The target was a nucleotidyltransferase domain-containing protein from Thermococcus sp.

Target sequence: MSIIEQLRRDFRPFKDDCMGILLYGSYVRGEATERSDVDVCLVNPKAGTYERVLERLGGKYDVKVFEELPLYIQIEVIKNHRVIYGDELELSEYFYRFRKL

Starting antibody Fv, with heavy chain (HC) and light chain (LC) each numbered sequentially: VH: EVQLQESGPSLVKPSQTLSLTCSVTGDSITNYEWSWIRKFPGNKLEYMGYISYSGGTYYHPSLKSRISITRDTSKNQHYLQLSSVTTEDTATYYCANFSFSYWGEGTLVTVSA VL: DIVLTQSPATLSVTPGDSVSLSCRASQSVSAELHWYQQKSHESPRLLIKYAKFRESGIPSRFSGSGSGTDFTLSINSVETEDFGMYFCQQSYQLPFTFGGGTKLEIK

Predicted complex (target, then binder):
């Protein structure tokens, strides 16, 4: 099972509780050495969602909230990610407006 | 297609416990988190709380002493209990998923002596 | 709790008119503001998520705008099926809260 298929299965319960759920970091850049440190980013999660994700998946994935990341990390996520869940058009439009801010 | 249906008594007496069932078809309830919302006369909506995938709960602070949300995964149902009701608890009660993309049809519960 | 104030309480319009509905939050909710339609004897229906993004299947005559505390739902050229109640809802902070609603009715 590919990492993308595994992520889609594990994050399915949260797919409608965020604007997006993204894979990012060294795994996307082809620099990963350990699968236990798979970086996942929640875009615009509803209140309470991050806590529920950590409760269920925090031991398996390194989960961050996009809007709480430092700017230079946010820019890296925008440039280099894989969409696990989320409408790619909505995300693209959100990221475009985010960069203009 | 996920469908939700509320059921339970339409009339409850003051001081009793209001008990409602949400029956889910079209998918397993373990794939969602479940919320209860009520609409009072005059169109005021109130979020009541949710039950998470692990069975943990969140309750609106004003209801915390009186509310219980539970589930039975073998029956594909989740439940609302509201104790010590008064006439101010008269409302249409809805079940929904956490993101509010699926709603039940709603059931009117009248609290009256 | 975050209070959402909708105005006006009632809009009486003729089909074909364009309208704007206001929702104001008592504190910033960023873009975490969503719009629902509820017709008589029906459940609420999600129209607009995250202030401006239409849910799948929602006609393009519905649009949303705003961020922070001031939000607007616009309906360009109201159709007869659009009459009913409209609610805003914030998901920025628990408990989630709803506005008091705007009734869109035929003149």

All structures and effects on binding described here were computed, not measured.

## Step 1: HC Glu33Asp

This edit shortened an acid in CDR-H1 that lay against target Arg52 and formed a salt bridge with it, close to the like charge of target Asp17. Relative to the reference (the best design so far, here the starting Fv), it made the predicted interaction far weaker.

The variant could not be placed reliably on the target, so there were no contacts to explain why such a small change cost so much in this background. Glu stayed.

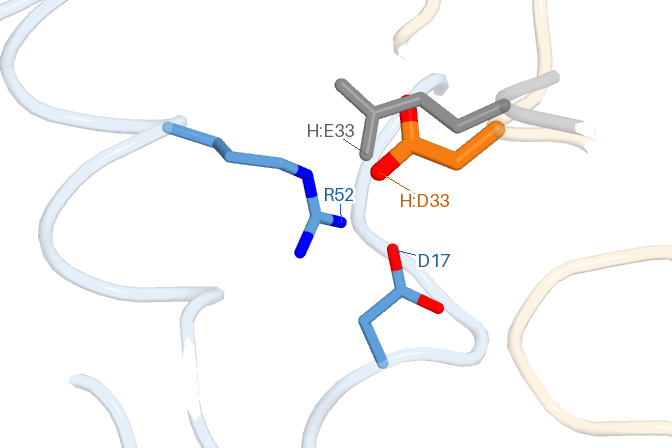
HC Glu33Asp overlaid on the reference pose, with the old side chain in gray, the new one in orange, and target Asp17 and Arg52 in blue. In every panel, a dashed line is a polar contact in that particular model; the text counts only contacts that most of the models share.

## Step 2: LC Ser91Gly

LC Ser91, in CDR-L3, rested against target Lys46 and shared a backbone-to-backbone hydrogen bond with target Ala47. As a result of the edit to Gly, predicted affinity decreased, and Ser was kept.

The backbone bond survived, but this position no longer touched Lys46. Elsewhere, LC Glu32 picked up target Lys46, LC Lys52 settled against target Glu93, and HC Tyr53 left target Phe14. The lost side-chain contact and glycine's extra flexibility probably outweighed the gains.

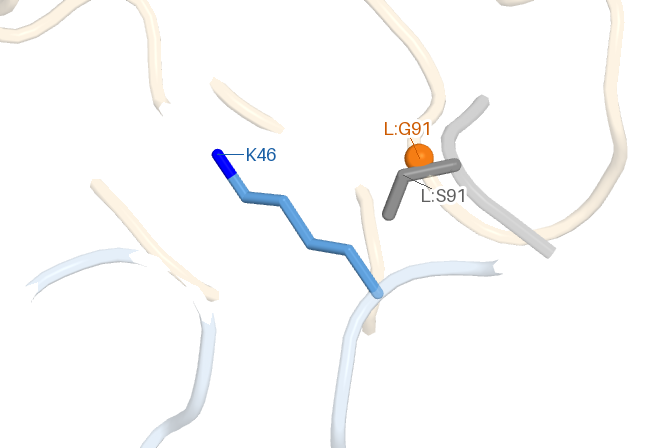
LC Ser91Gly beside target Lys46.

## Step 3: LC Phe53Leu

The ring of LC Phe53, in CDR-L2, lay across target Glu90 and Glu93. The Leu variant's affinity was estimated to be far lower than that of the reference, and it was dropped.

No trustworthy binding mode emerged. Leu is still hydrophobic, but it may lack the broad, flat face needed to cover the carbon stems of these helical glutamates.

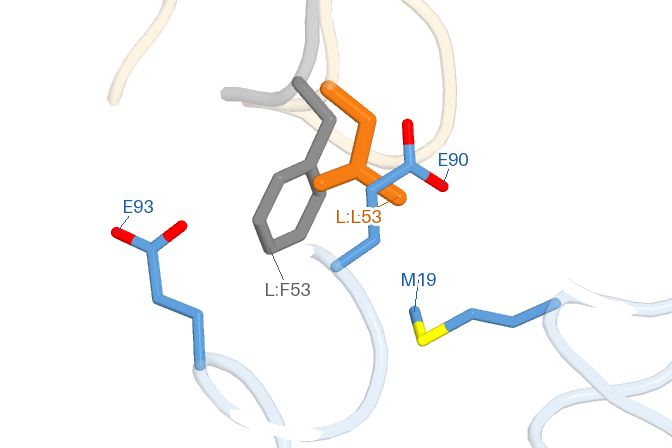
LC Phe53Leu overlaid on the reference pose, with target Met19, Glu90 and Glu93.

## Step 4: HC Phe98Glu

HC Phe98, in CDR-H3, sat among target Asp17, Lys46 and Arg52. Relative to the reference, changing it to Glu made the modelled interaction far weaker, so Phe remained.

The complex was too uncertain to read contacts from. An acid can look attractive next to Lys and Arg, but it likely gave up the ring's packing while bringing negative charge close to target Asp17.

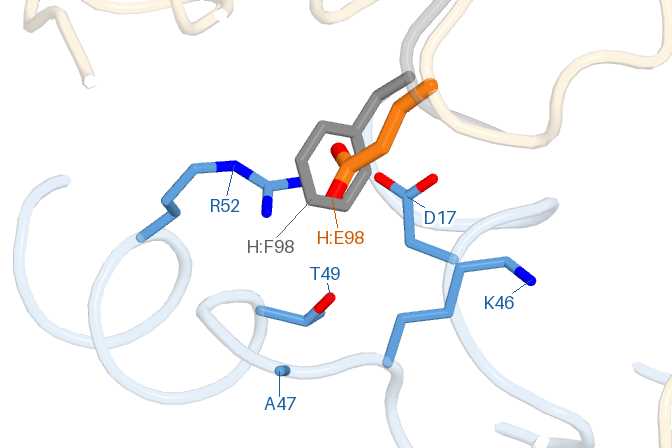
HC Phe98Glu overlaid on the reference pose, with target Asp17, Lys46, Ala47, Thr49 and Arg52.

## Step 5: LC Tyr50Gln

LC Tyr50, in CDR-L2, pressed against target Met19 and Asn44 and hydrogen-bonded to the Asn44 backbone. With Gln in its place, predicted affinity decreased sharply, and the edit was discarded.

No dependable pose was found. Gln can form hydrogen bonds too, but presumably could not replace the aromatic surface or reach the same backbone site.

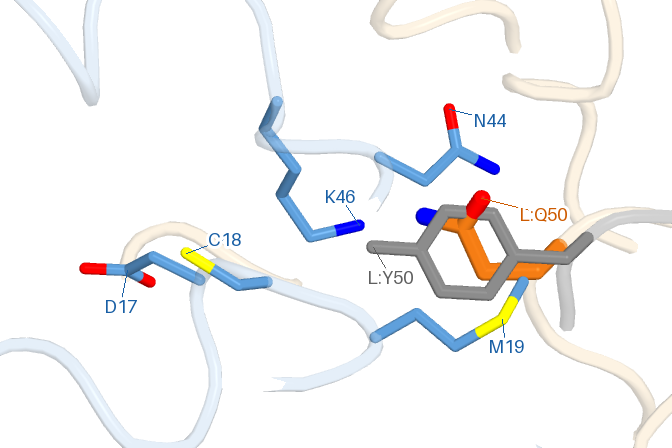
LC Tyr50Gln overlaid on the reference pose, near target Cys18, Met19 and Asn44.

## Step 6: LC Lys52Met

LC Lys52, also in CDR-L2, formed a salt bridge with target Glu93 while sitting near the positive charge of target Arg97. The Met variant's affinity was estimated to be higher than that of the reference, and it became the new reference.

Met lay against both Glu93 and Arg97, and neighbouring LC Phe53 gained contact with target Met19. The salt bridge had probably been offset by repulsion from Arg97. Where opposite charges sit side by side on a helix, a long neutral side chain can touch both without repelling either.

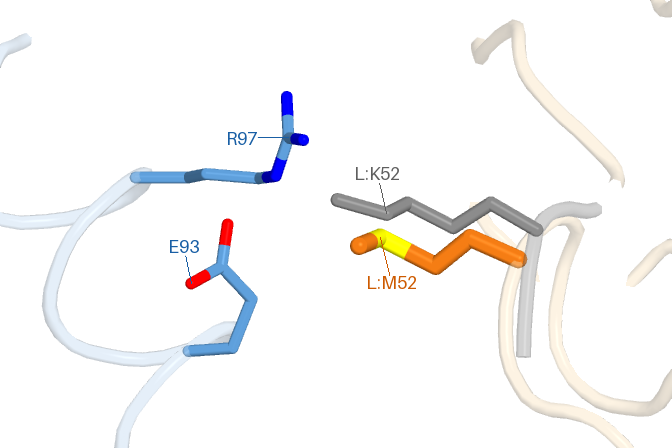
LC Lys52Met with target Glu93 and Arg97.

## Step 7: HC Glu33Asp with LC Met52 present

The edit from step 1 came up again, now on a design carrying LC Lys52Met. HC Glu33 was still salt-bridged to target Arg52 and near target Asp17. Relative to the reference, Asp made the predicted interaction stronger, and it was carried forward.

Asp kept the packing and salt bridge with Arg52 and remained close to Asp17, so the contacts did not explain the gain. The shorter acid may have held the bridge with less flexibility once the light chain fitted better. The reversal from step 1 showed that an edit's predicted effect can depend on a residue in the other chain.

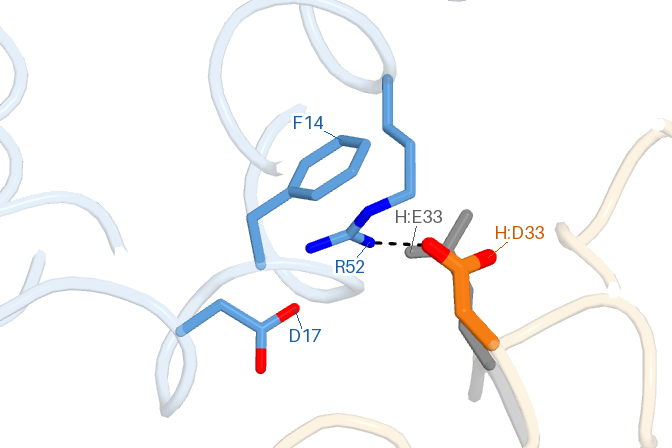
HC Glu33Asp with target Phe14, Asp17 and Arg52.

## Step 8: HC Ser101Lys

HC Ser101, in CDR-H3, only grazed target Asp16. After the edit to Lys, predicted affinity held about level, and the reference was unchanged.

Lys formed a salt bridge with Asp16 but also came near target Lys15. Attraction and repulsion may have roughly cancelled.

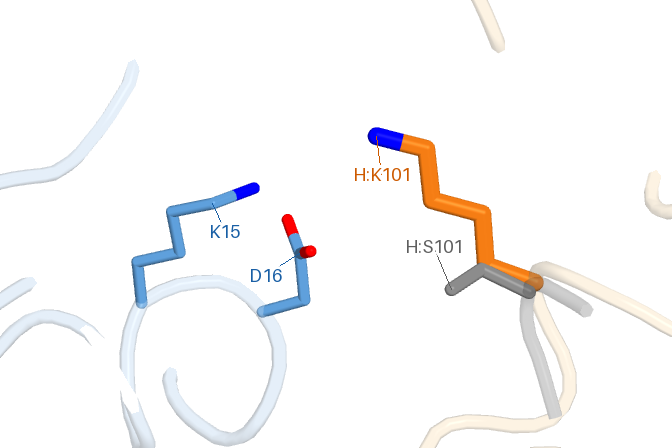
HC Ser101Lys with target Lys15 and Asp16.

## Step 9: LC Ser30Asn

LC Ser30, in CDR-L1, had marginal contact with target Asn44. The Asn variant's affinity was estimated to be close to that of the reference, and Ser stayed.

The new side chain found no consistent partner on the target. This position was probably too peripheral for a small polar swap to matter.

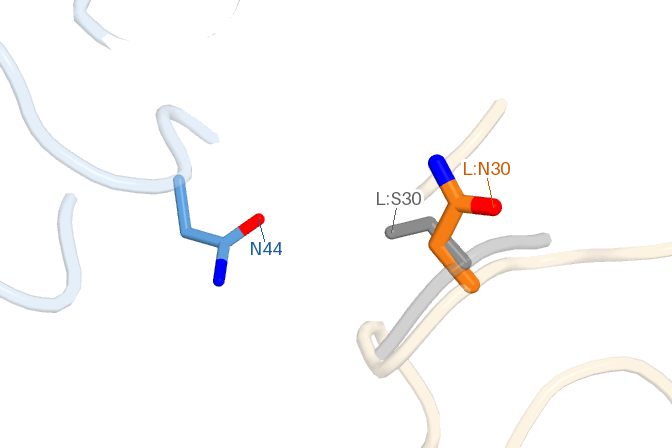
LC Ser30Asn near target Asn44.

## Step 10: HC Asp33Ser

This edit removed the acid that paired with target Arg52 and lay near target Asp17. Relative to the reference, it made the computed interaction far weaker, so Asp was retained.

The variant had no convincing placement on the target. Losing the Arg52 salt bridge likely cost much more than was saved by easing repulsion from Asp17.

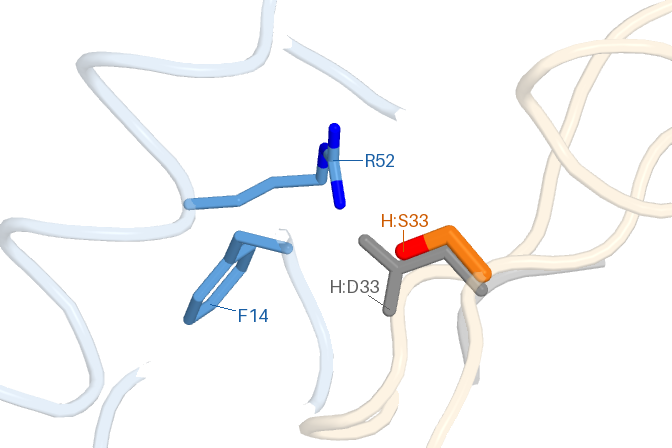
HC Asp33Ser overlaid on the reference pose, with target Phe14 and Arg52.

## Step 11: LC Glu32Tyr

LC Glu32, in CDR-L1, skimmed the target loop from Asn44 to Ala47. With Tyr there, modelled affinity stayed about the same, and the edit was not kept.

Tyr hydrogen-bonded to target Asn44 and leaned on both that residue and Lys46, while HC Ser52 gained a hydrogen bond to target Glu55. The added contacts brought no clear benefit, perhaps because fitting in the large ring had a cost of its own.

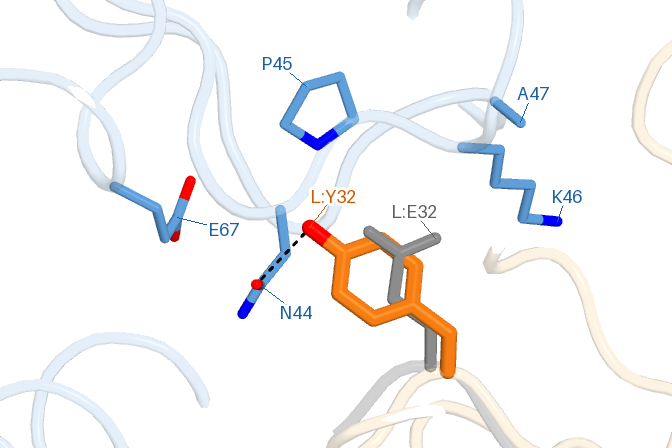
LC Glu32Tyr with target Asn44, Pro45, Lys46, Ala47 and Glu67.

## Step 12: LC Tyr50Met

In the current reference, LC Tyr50 covered target Cys18, Met19 and Asn44 and hydrogen-bonded to the backbones of Met19 and Asn44. The Met variant's affinity was estimated to be far below that of the reference, and Tyr stayed.

Met still touched target Met19 and Asn44, but the hydrogen bonds and the Cys18 contact were gone. A new contact between HC Phe98 and target Lys46 did not compensate. Together with the Gln result, this suggested that the site needs both bulk and a well-placed polar group.

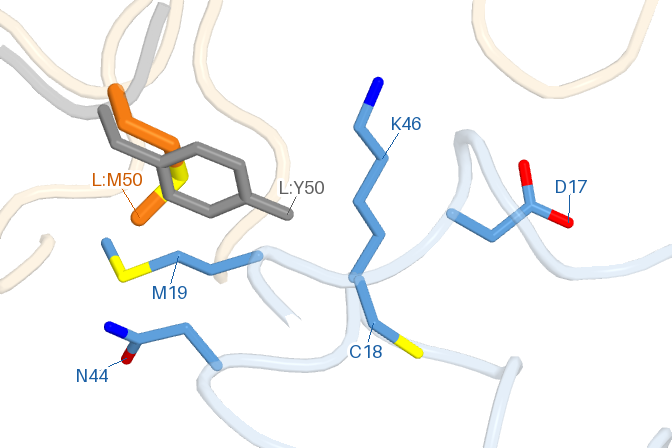
LC Tyr50Met with target Asp17, Cys18, Met19, Asn44 and Lys46.

## Step 13: HC Asn31Lys

HC Asn31, in CDR-H1, made only glancing contact with target Pro13. Relative to the reference, Lys made the predicted interaction far weaker and was rejected.

Without a reliable pose, the cause remained uncertain. Repulsion from nearby target Arg12 and Arg56 is plausible, since a charge can be felt even from a position that hardly touches the target.

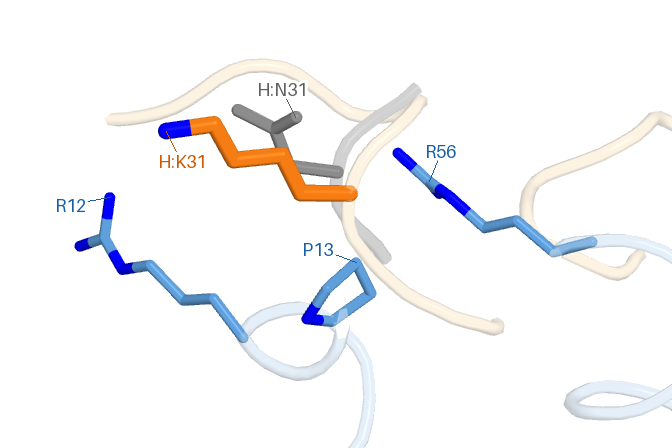
HC Asn31Lys overlaid on the reference pose, with target Arg12, Pro13 and Arg56.

## Step 14: LC Phe53Tyr

This edit added a hydroxyl to the ring lying on target Glu90 and Glu93. As a result, predicted affinity fell steeply, and Phe was kept.

The binder shifted on the target, leaving LC Tyr53 without a stable contact and separating LC Met52 from target Glu93. The original arrangement may have had no room for the hydroxyl, or no way to satisfy it once buried.

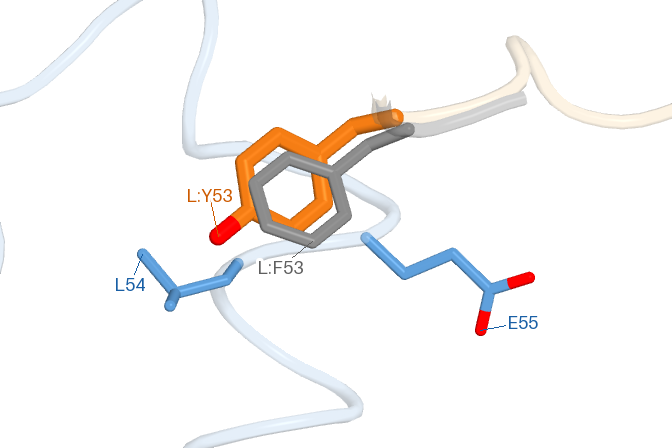
LC Phe53Tyr with the reference binder overlaid on the variant's pose, showing target Leu54 and Glu55.

## Step 15: LC Phe53Met

Here the same ring over target Glu90 and Glu93 gave way to a flexible chain. The Met variant's affinity was estimated to be far lower than that of the reference, which again stood.

Met reached Glu90 but not Glu93, and the framework residue LC Lys49 lost its salt bridge to target Glu90. With Leu, Tyr and Met all faring badly, the site appeared to need the particular shape of Phe.

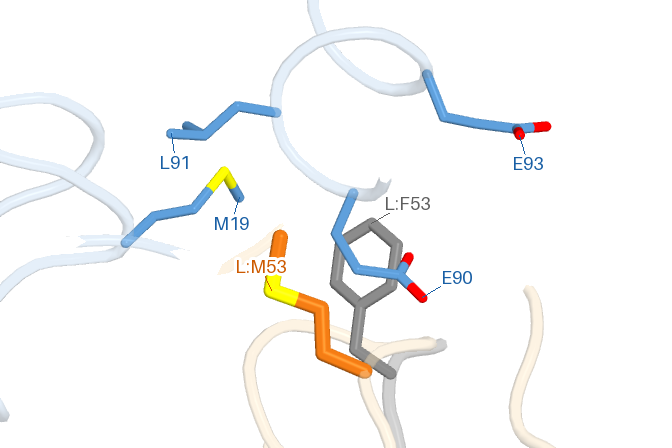
LC Phe53Met with target Met19, Glu90, Leu91 and Glu93.

## Step 16: LC Glu32His

LC Glu32 still only brushed target Asn44, Pro45, Lys46 and Ala47. As a result of the edit to His, predicted affinity increased, and this variant became the reference.

His sat against target Asn44 and hydrogen-bonded to it. Elsewhere, HC Ser54 gained packing against target Glu55 and HC Ser101 a hydrogen bond to target Asp16. Tyr had also removed the charge and bonded to Asn44, so neither feature alone explained the gain. The smaller ring may have let both chains seat more comfortably.

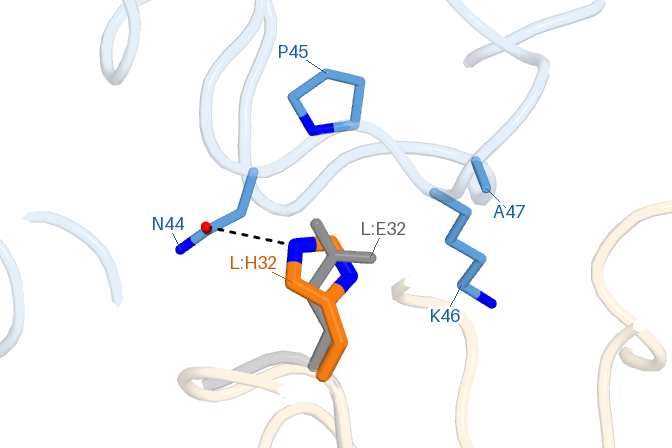
LC Glu32His with target Asn44, Pro45, Lys46 and Ala47.

## The resulting design

The best design carried HC Glu33Asp + LC Glu32His + LC Lys52Met. It had a confidently modelled interface and was predicted to bind far better than the starting Fv.

Final sequence: VH: EVQLQESGPSLVKPSQTLSLTCSVTGDSITNYDWSWIRKFPGNKLEYMGYISYSGGTYYHPSLKSRISITRDTSKNQHYLQLSSVTTEDTATYYCANFSFSYWGEGTLVTVSA VL: DIVLTQSPATLSVTPGDSVSLSCRASQSVSAHLHWYQQKSHESPRLLIKYAMFRESGIPSRFSGSGSGTDFTLSINSVETEDFGMYFCQQSYQLPFTFGGGTKLEIK

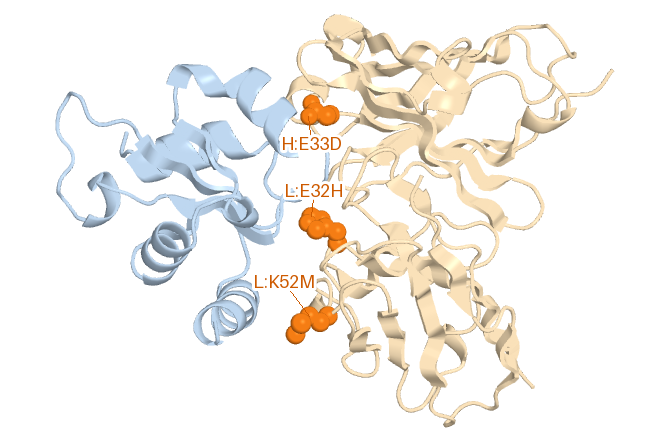
The whole final complex, with the target in pale blue, the binder in pale orange, and the side chains that differ from the start as orange spheres.

On the heavy chain, the predictions favored an acid at HC 33 to pair with target Arg52, with Asp preferred only once LC Met52 was present. They also favored keeping the ring of HC Phe98 against target Asp17 and Arg52. HC Asp27 paired with target Arg12, and CDR-H2 met target Arg52, Glu55 and Arg56, but those binder positions were never varied.

On the light chain, they favored Tyr at LC 50 for packing and backbone hydrogen bonds at target Met19 and Asn44, neutral Met at LC 52 beside target Glu93 and Arg97, and Phe at LC 53 over target Glu90 and Glu93. Along the target loop from Asn44 to Ala47, they preferred a compact, hydrogen-bonding His at LC 32 and Ser over Gly at LC 91.

The predictions argued against replacing LC Tyr50 or LC Phe53, even with similar residues, and against Ser at HC 33, Glu at HC 98, or Lys near the target's arginines at HC 31 and LC 52. An extra salt bridge or hydrogen bond was not enough by itself: the favored side chains appeared to suit both the local shape and the surrounding charges.